An isoleucine flanked by a cysteine and a serine occupies a loop of ferredoxin, the small electron-carrying protein that was the target here. The binder was an antibody Fv, numbered sequentially along each chain. All structures were computed, and every effect on binding was inferred from those models rather than measured.

Target sequence: MTKYKVTYDRDGCISAAACVAVNAKWWVLDAADGRANLLNAEKNPETGLFEVIIGEGELAAMKAAAEVCPVLIIHIYNAETGEQVF

Starting Fv: VH: QVHLVQSGSELKKPGASVKVSCKASGYTLTISGLKWVRQAPGQGLEWMGWIFPVNGNPAYAQGFTGRFVFSLDTSVDTAFLEISSLKTEDTGIYYCATWVPIRDPDDPDRFIAVEVWGRGTLVTVSS VL: QSVLTQPPSASGTPGQSVNISCSGSSSSSDRLQAYWYQQLPGTAPKLLIYRSTSRHSGVPDRFSGSKSDTSASLAISGLRSEDEADYYCATIDTSRKRYLFGGGTKLTVL

Each mutant was built on, and compared with, the best design up to that point, called the template. The starting Fv had no reliably modelled position on ferredoxin, so none of its residues had assignable contacts.

The first mutant combined heavy-chain Asn55Lys and Asn57Arg, replacing two neutral amides in CDR-H2 with long, positive side chains. It was neither a better nor a poorer predicted binder, and the template was retained. Docking remained uncertain, which suggested that this added charge was not enough to locate the Fv on its acidic target.

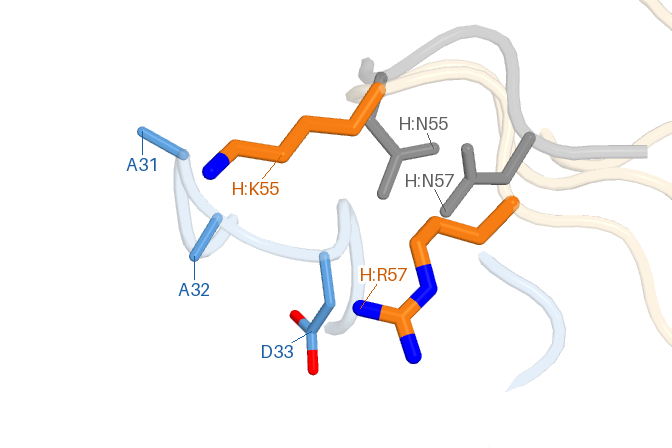
Heavy-chain Asn55Lys and Asn57Arg with target Ala31, Ala32 and Asp33, with old side chains in gray, new ones in orange and target residues in blue. Only one of the repeated predictions is pictured each time, with dashes for its possible hydrogen bonds; the description keeps to bonds found in a majority of the models.

Light-chain Arg51Phe exchanged a charged hydrogen-bond donor in CDR-L2, as yet without known partners, for an aromatic ring. The mutant was a poorer predicted binder. It too lacked a dependable orientation, so no particular contact could account for the decline.

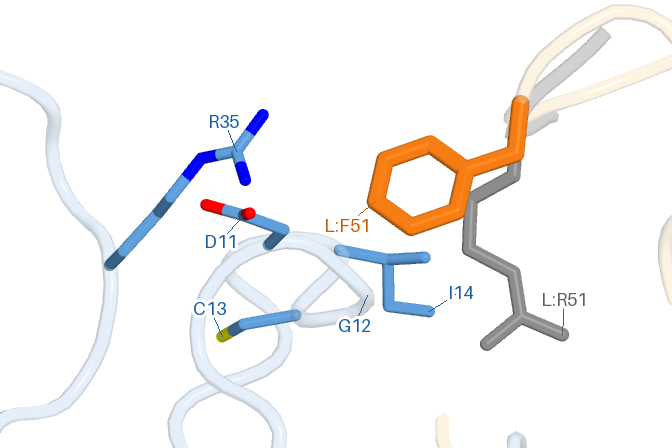
Light-chain Arg51Phe with target Asp11, Gly12, Cys13, Ile14 and Arg35, the old binder laid onto the new pose.

In CDR-L3, light-chain Thr94Tyr put a large phenolic side chain in place of a small polar one with no defined contacts. Predicted binding was essentially unchanged, and the substitution was not kept. The extra aromatic surface did not settle the complex.

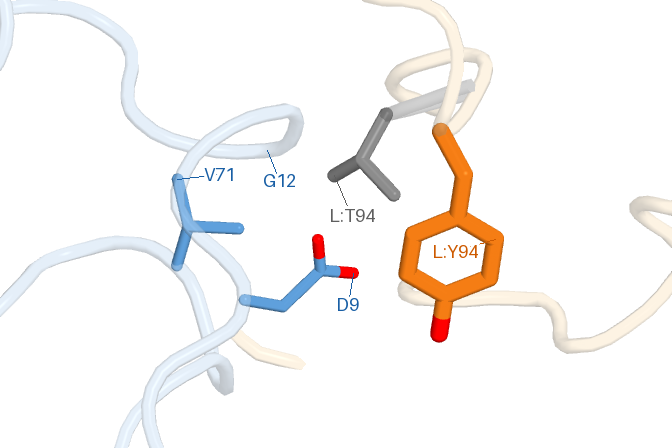
Light-chain Thr94Tyr with target Asp9, Gly12 and Val71.

Heavy-chain Phe52Trp enlarged a ring in CDR-H2, while light-chain Tyr35Ile removed one from CDR-L1. Neither original residue had an established partner. Together they gave a poorer predicted binder, again with an unresolved interface, and their separate effects could not be told apart.

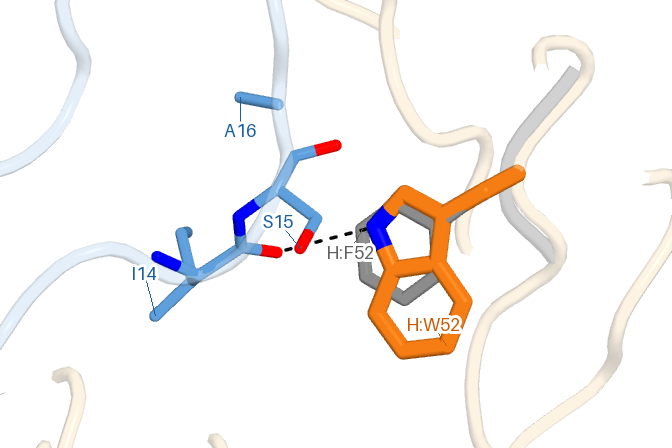
Heavy-chain Phe52Trp with target Ile14, Ser15 and Ala16, the old binder laid onto the new pose.

Heavy-chain Pro101Glu, in CDR-H3, was paired with light-chain Tyr50Phe, in the framework, on the same undocked template. This mutant was a poorer predicted binder and produced no trustworthy contacts. Loosening the loop, adding negative charge against an acidic protein or deleting the hydroxyl could each have contributed.

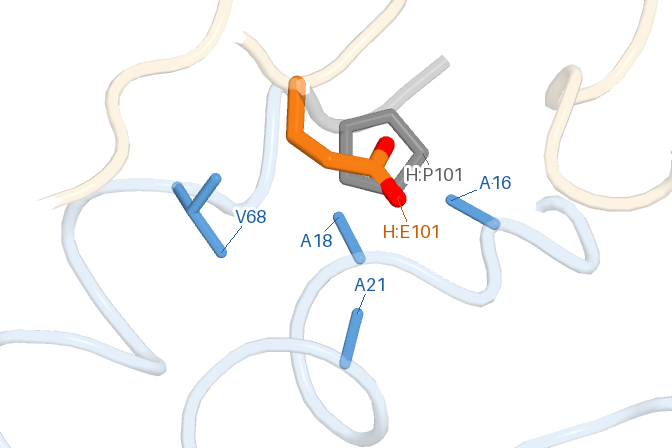
Heavy-chain Pro101Glu with target Ala16, Ala18, Ala21 and Val68.

Heavy-chain Asn55Met made a CDR-H2 position nonpolar, and heavy-chain Phe111Val shortened a hydrophobic side chain in CDR-H3. The contacts of both old residues were undefined. The pair yielded a comparable predicted binder whose placement was still ambiguous, so the starting Fv remained the template.

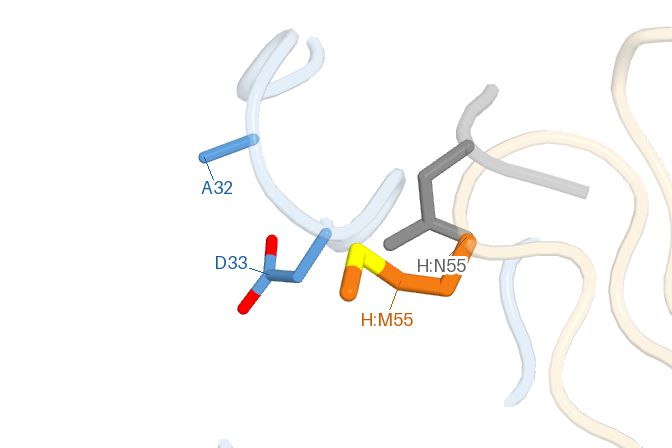
Heavy-chain Asn55Met with target Ala32 and Asp33.

Heavy-chain Gly33Ala added a methyl group in CDR-H1, and light-chain Ser95Ile introduced a branched hydrocarbon in CDR-L3, both at positions without assigned contacts. The mutant was a better predicted binder and became the template. A defined interface emerged, in which heavy-chain Ala33 lay against target Ser15 and made a backbone-to-backbone hydrogen bond with it. Light-chain Ile95 had no consistent partner. Alanine, being less flexible than glycine, may have steadied the backbone for this pairing, but the substitutions were not tested separately.

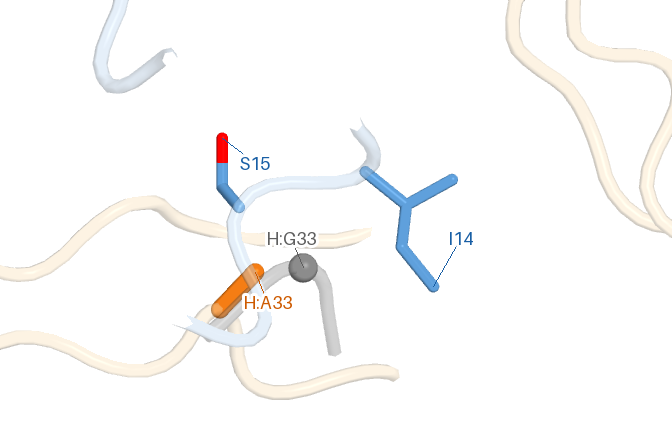
Heavy-chain Gly33Ala with target Ile14 and Ser15.

Heavy-chain Trp99Tyr reduced the size of a CDR-H3 ring that rested on target Ala16 and Pro70. A poorer predicted binder resulted, and tryptophan was retained. The docking became uncertain again, perhaps because this template relied on the broad indole to span two nonpolar residues from separate target loops.

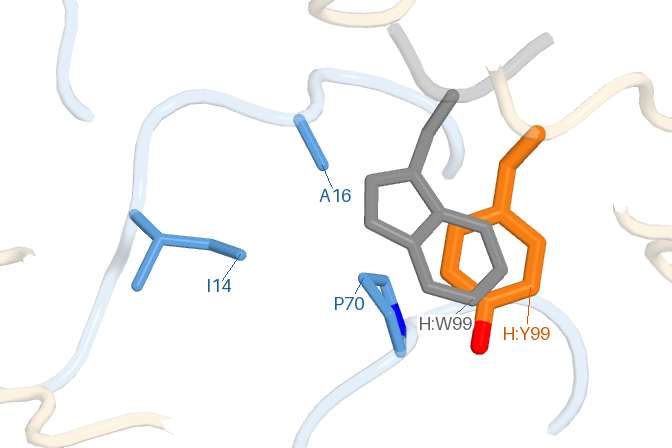
Heavy-chain Trp99Tyr with target Ile14, Ala16 and Pro70.

Heavy-chain Ser32Val removed a CDR-H1 hydroxyl at a position that hydrogen-bonded to the backbone of target Ala16. The mutant was a poorer predicted binder and could not be placed reliably. Valine has no polar side-chain group and is branched near the backbone, so it may have both broken the bond and crowded a close approach.

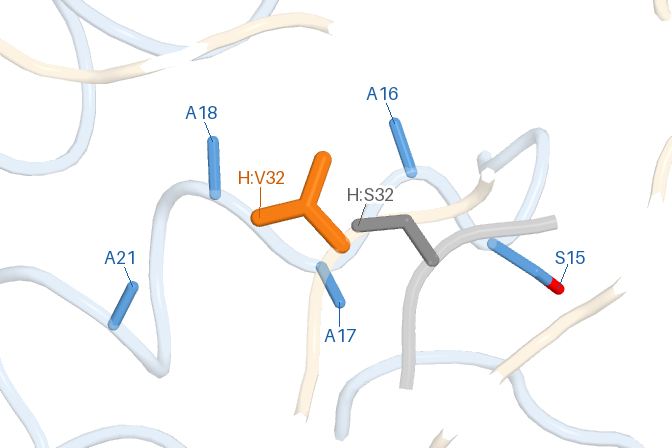
Heavy-chain Ser32Val with target Ser15, Ala16, Ala17, Ala18 and Ala21.

Light-chain Ile92Tyr altered a CDR-L3 residue that touched target Ile14. This was a far better predicted binder, and it was adopted as the template. The tyrosine kept the Ile14 contact, extended to target Gly12 and hydrogen-bonded to target Arg35. Heavy-chain Trp99 now also reached Ile14. A flat ring can lie close to a loop where glycine leaves the backbone exposed, and this wider coverage probably helped seat both chains around the target isoleucine.

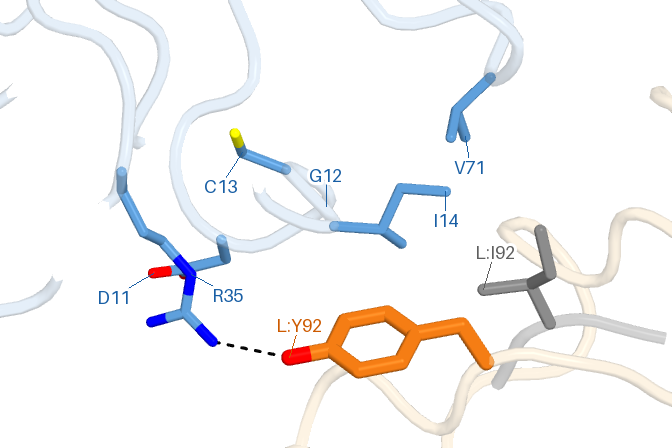
Light-chain Ile92Tyr with target Asp11, Gly12, Cys13, Ile14, Arg35 and Val71.

Heavy-chain Trp99Tyr was then made in this template, where the indole contacted target Ile14, Ala16 and Pro70. It gave a far poorer predicted binder and was discarded. No dependable binding mode survived, suggesting that the interface at this stage still needed the larger ring.

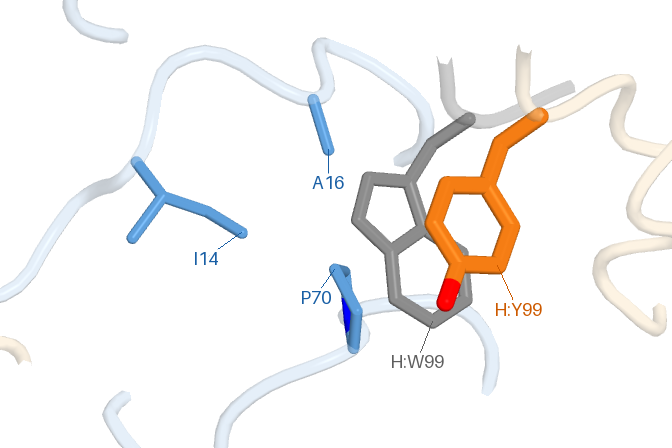
Heavy-chain Trp99Tyr with target Ile14, Ala16 and Pro70.

Heavy-chain Arg110Gln neutralized a CDR-H3 residue that lay along target Glu67 and formed a salt bridge with it. It was combined with light-chain Tyr50Leu, which removed a framework ring from target Pro70. The double mutant was a far poorer predicted binder, with no settled orientation. Glutamine cannot form an ion pair, and leucine lacks the flat face that suits proline, so either loss or both could have been responsible.

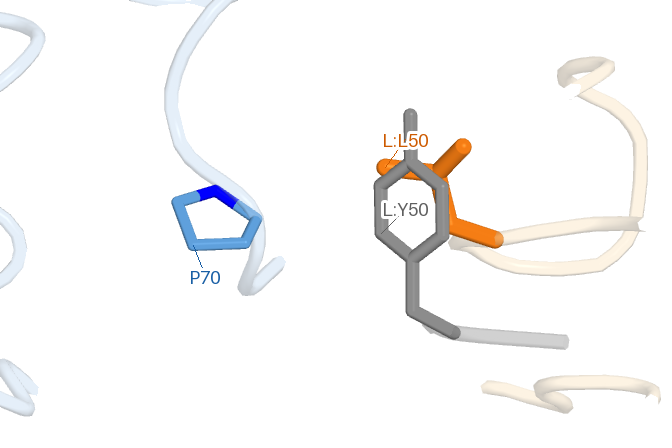
Light-chain Tyr50Leu with target Pro70.

Light-chain Tyr35Trp enlarged a CDR-L1 residue that hydrogen-bonded to the backbone of target Pro70. The mutant proved a better predicted binder and replaced the template. The indole gave up that bond and instead leaned on target Val71. Light-chain Lys97 also gained a hydrogen bond to the backbone of target Asp11 and moved away from the like-charged target Arg35. Nonpolar contact with the valine, together with this rearrangement, plausibly outweighed the lost bond.

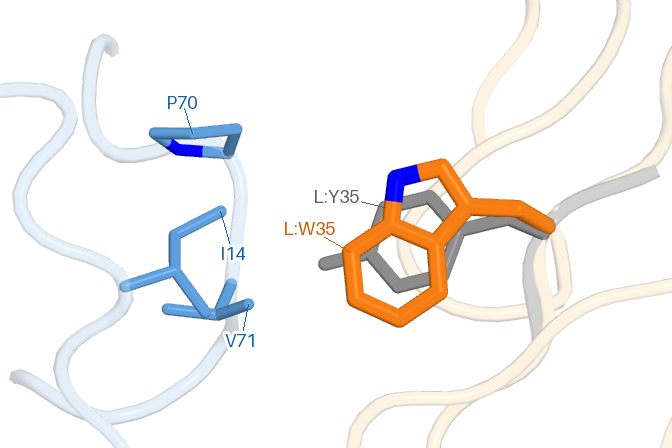
Light-chain Tyr35Trp with target Ile14, Pro70 and Val71.

Light-chain Tyr99His placed a smaller, more polar ring at a CDR-L3 position that only grazed target Ile14. The result was a far poorer predicted binder. Histidine made no persistent contact, and the changes spread: heavy-chain Trp99 lost target Ile14, light-chain Tyr92 lost its bond to target Arg35, and light-chain Thr94 left target Asp11. Light-chain Lys97 again approached target Arg35. The tyrosine had apparently supported the surrounding interface more than its slight direct contact implied.

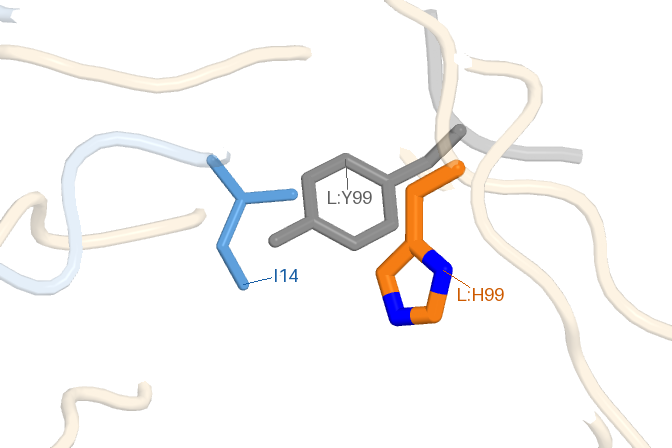
Light-chain Tyr99His with target Ile14.

Heavy-chain Trp99Tyr was introduced into the template carrying light-chain Trp35, with heavy-chain Trp99 still touching target Ile14, Ala16 and Pro70. Here it produced a better predicted binder and was carried forward. Tyrosine retained all three partners, so the contacts did not explain the gain. The only sequence difference from the preceding test of this substitution was light-chain Tyr35Trp, which may have secured the complex enough for the smaller ring to fit well.

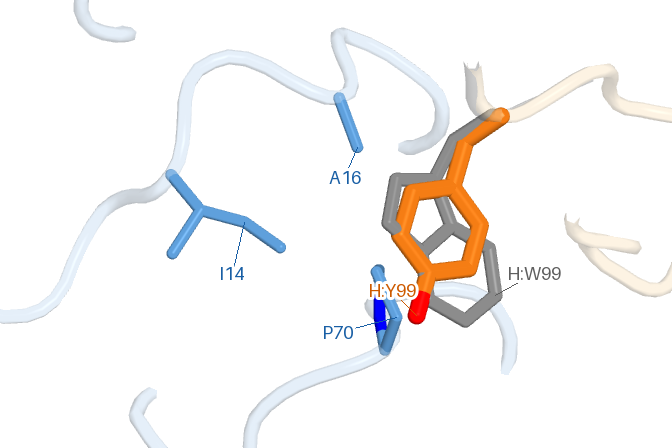
Heavy-chain Trp99Tyr with target Ile14, Ala16 and Pro70.

Light-chain Tyr92Met substituted a flexible thioether for the ring that covered target Gly12 and Ile14. The mutant was a far poorer predicted binder, and its docking was no longer well defined. Since tyrosine had also outperformed isoleucine, hydrophobicity alone seemed insufficient here. The rigid ring was a likely reason, as the hydrogen bond to target Arg35 was not seen in this template.

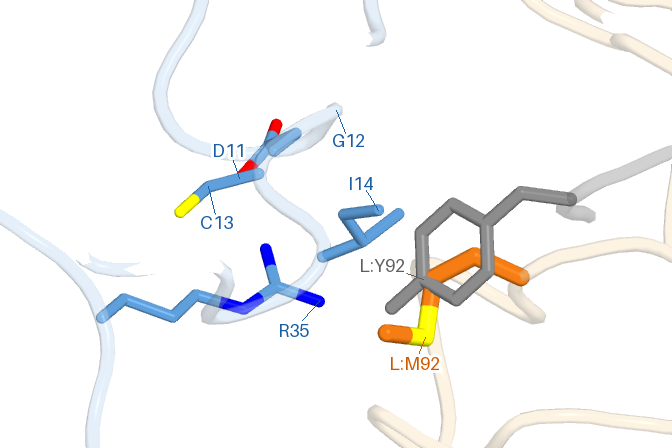
Light-chain Tyr92Met with target Asp11, Gly12, Cys13, Ile14 and Arg35.

The best design overall carried heavy-chain Gly33Ala and Trp99Tyr with light-chain Tyr35Trp, Ile92Tyr and Ser95Ile. It was a far better predicted binder than the starting Fv and had a confidently modelled interface.

Final Fv: VH: QVHLVQSGSELKKPGASVKVSCKASGYTLTISALKWVRQAPGQGLEWMGWIFPVNGNPAYAQGFTGRFVFSLDTSVDTAFLEISSLKTEDTGIYYCATYVPIRDPDDPDRFIAVEVWGRGTLVTVSS VL: QSVLTQPPSASGTPGQSVNISCSGSSSSSDRLQAWWYQQLPGTAPKLLIYRSTSRHSGVPDRFSGSKSDTSASLAISGLRSEDEADYYCATYDTIRKRYLFGGGTKLTVL

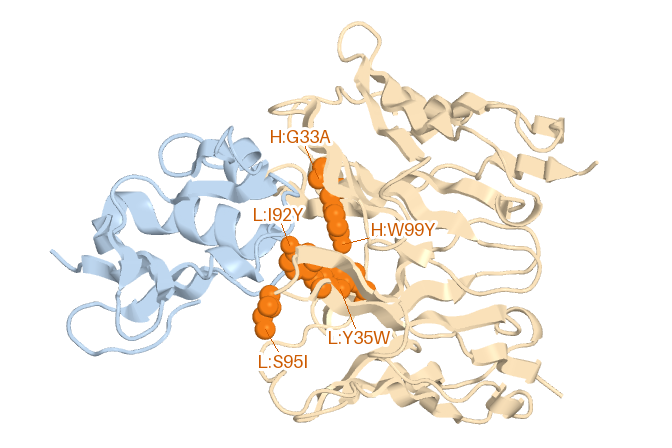
The whole final complex, with the target in pale blue, the binder in pale orange and side chains that differ from the start as orange spheres.

Overall, the predictions favored an aromatic enclosure for target Ile14, supplied by heavy-chain Trp50 and Tyr99 and light-chain Tyr92 and Tyr99. Both light-chain tyrosines fared much better than their nonaromatic or smaller replacements. At heavy-chain position 99, tyrosine was preferred to tryptophan only once light-chain Trp35 was present. Rings also suited target Pro70 and Val71, met by light-chain Tyr50 and Trp35 respectively, while small residues at heavy-chain positions 32 and 33 hydrogen-bonded to the backbone of target Ala16 and Ser15.

Around this core, the models placed positive side chains against target acids: heavy-chain Arg110 with Glu67, light-chain Arg31 with Asp9, and light-chain Lys97 with Asp11, although that lysine ended up near target Arg35 again. Light-chain Arg51 bonded to the backbone of target Glu67 and Cys69. These contacts were not individually tested in a docked complex. The predictions argued against valine at heavy-chain position 32, against removing heavy-chain Arg110 and light-chain Tyr50 together, and against trimming a ring near target Ile14 merely because its direct contact looked small.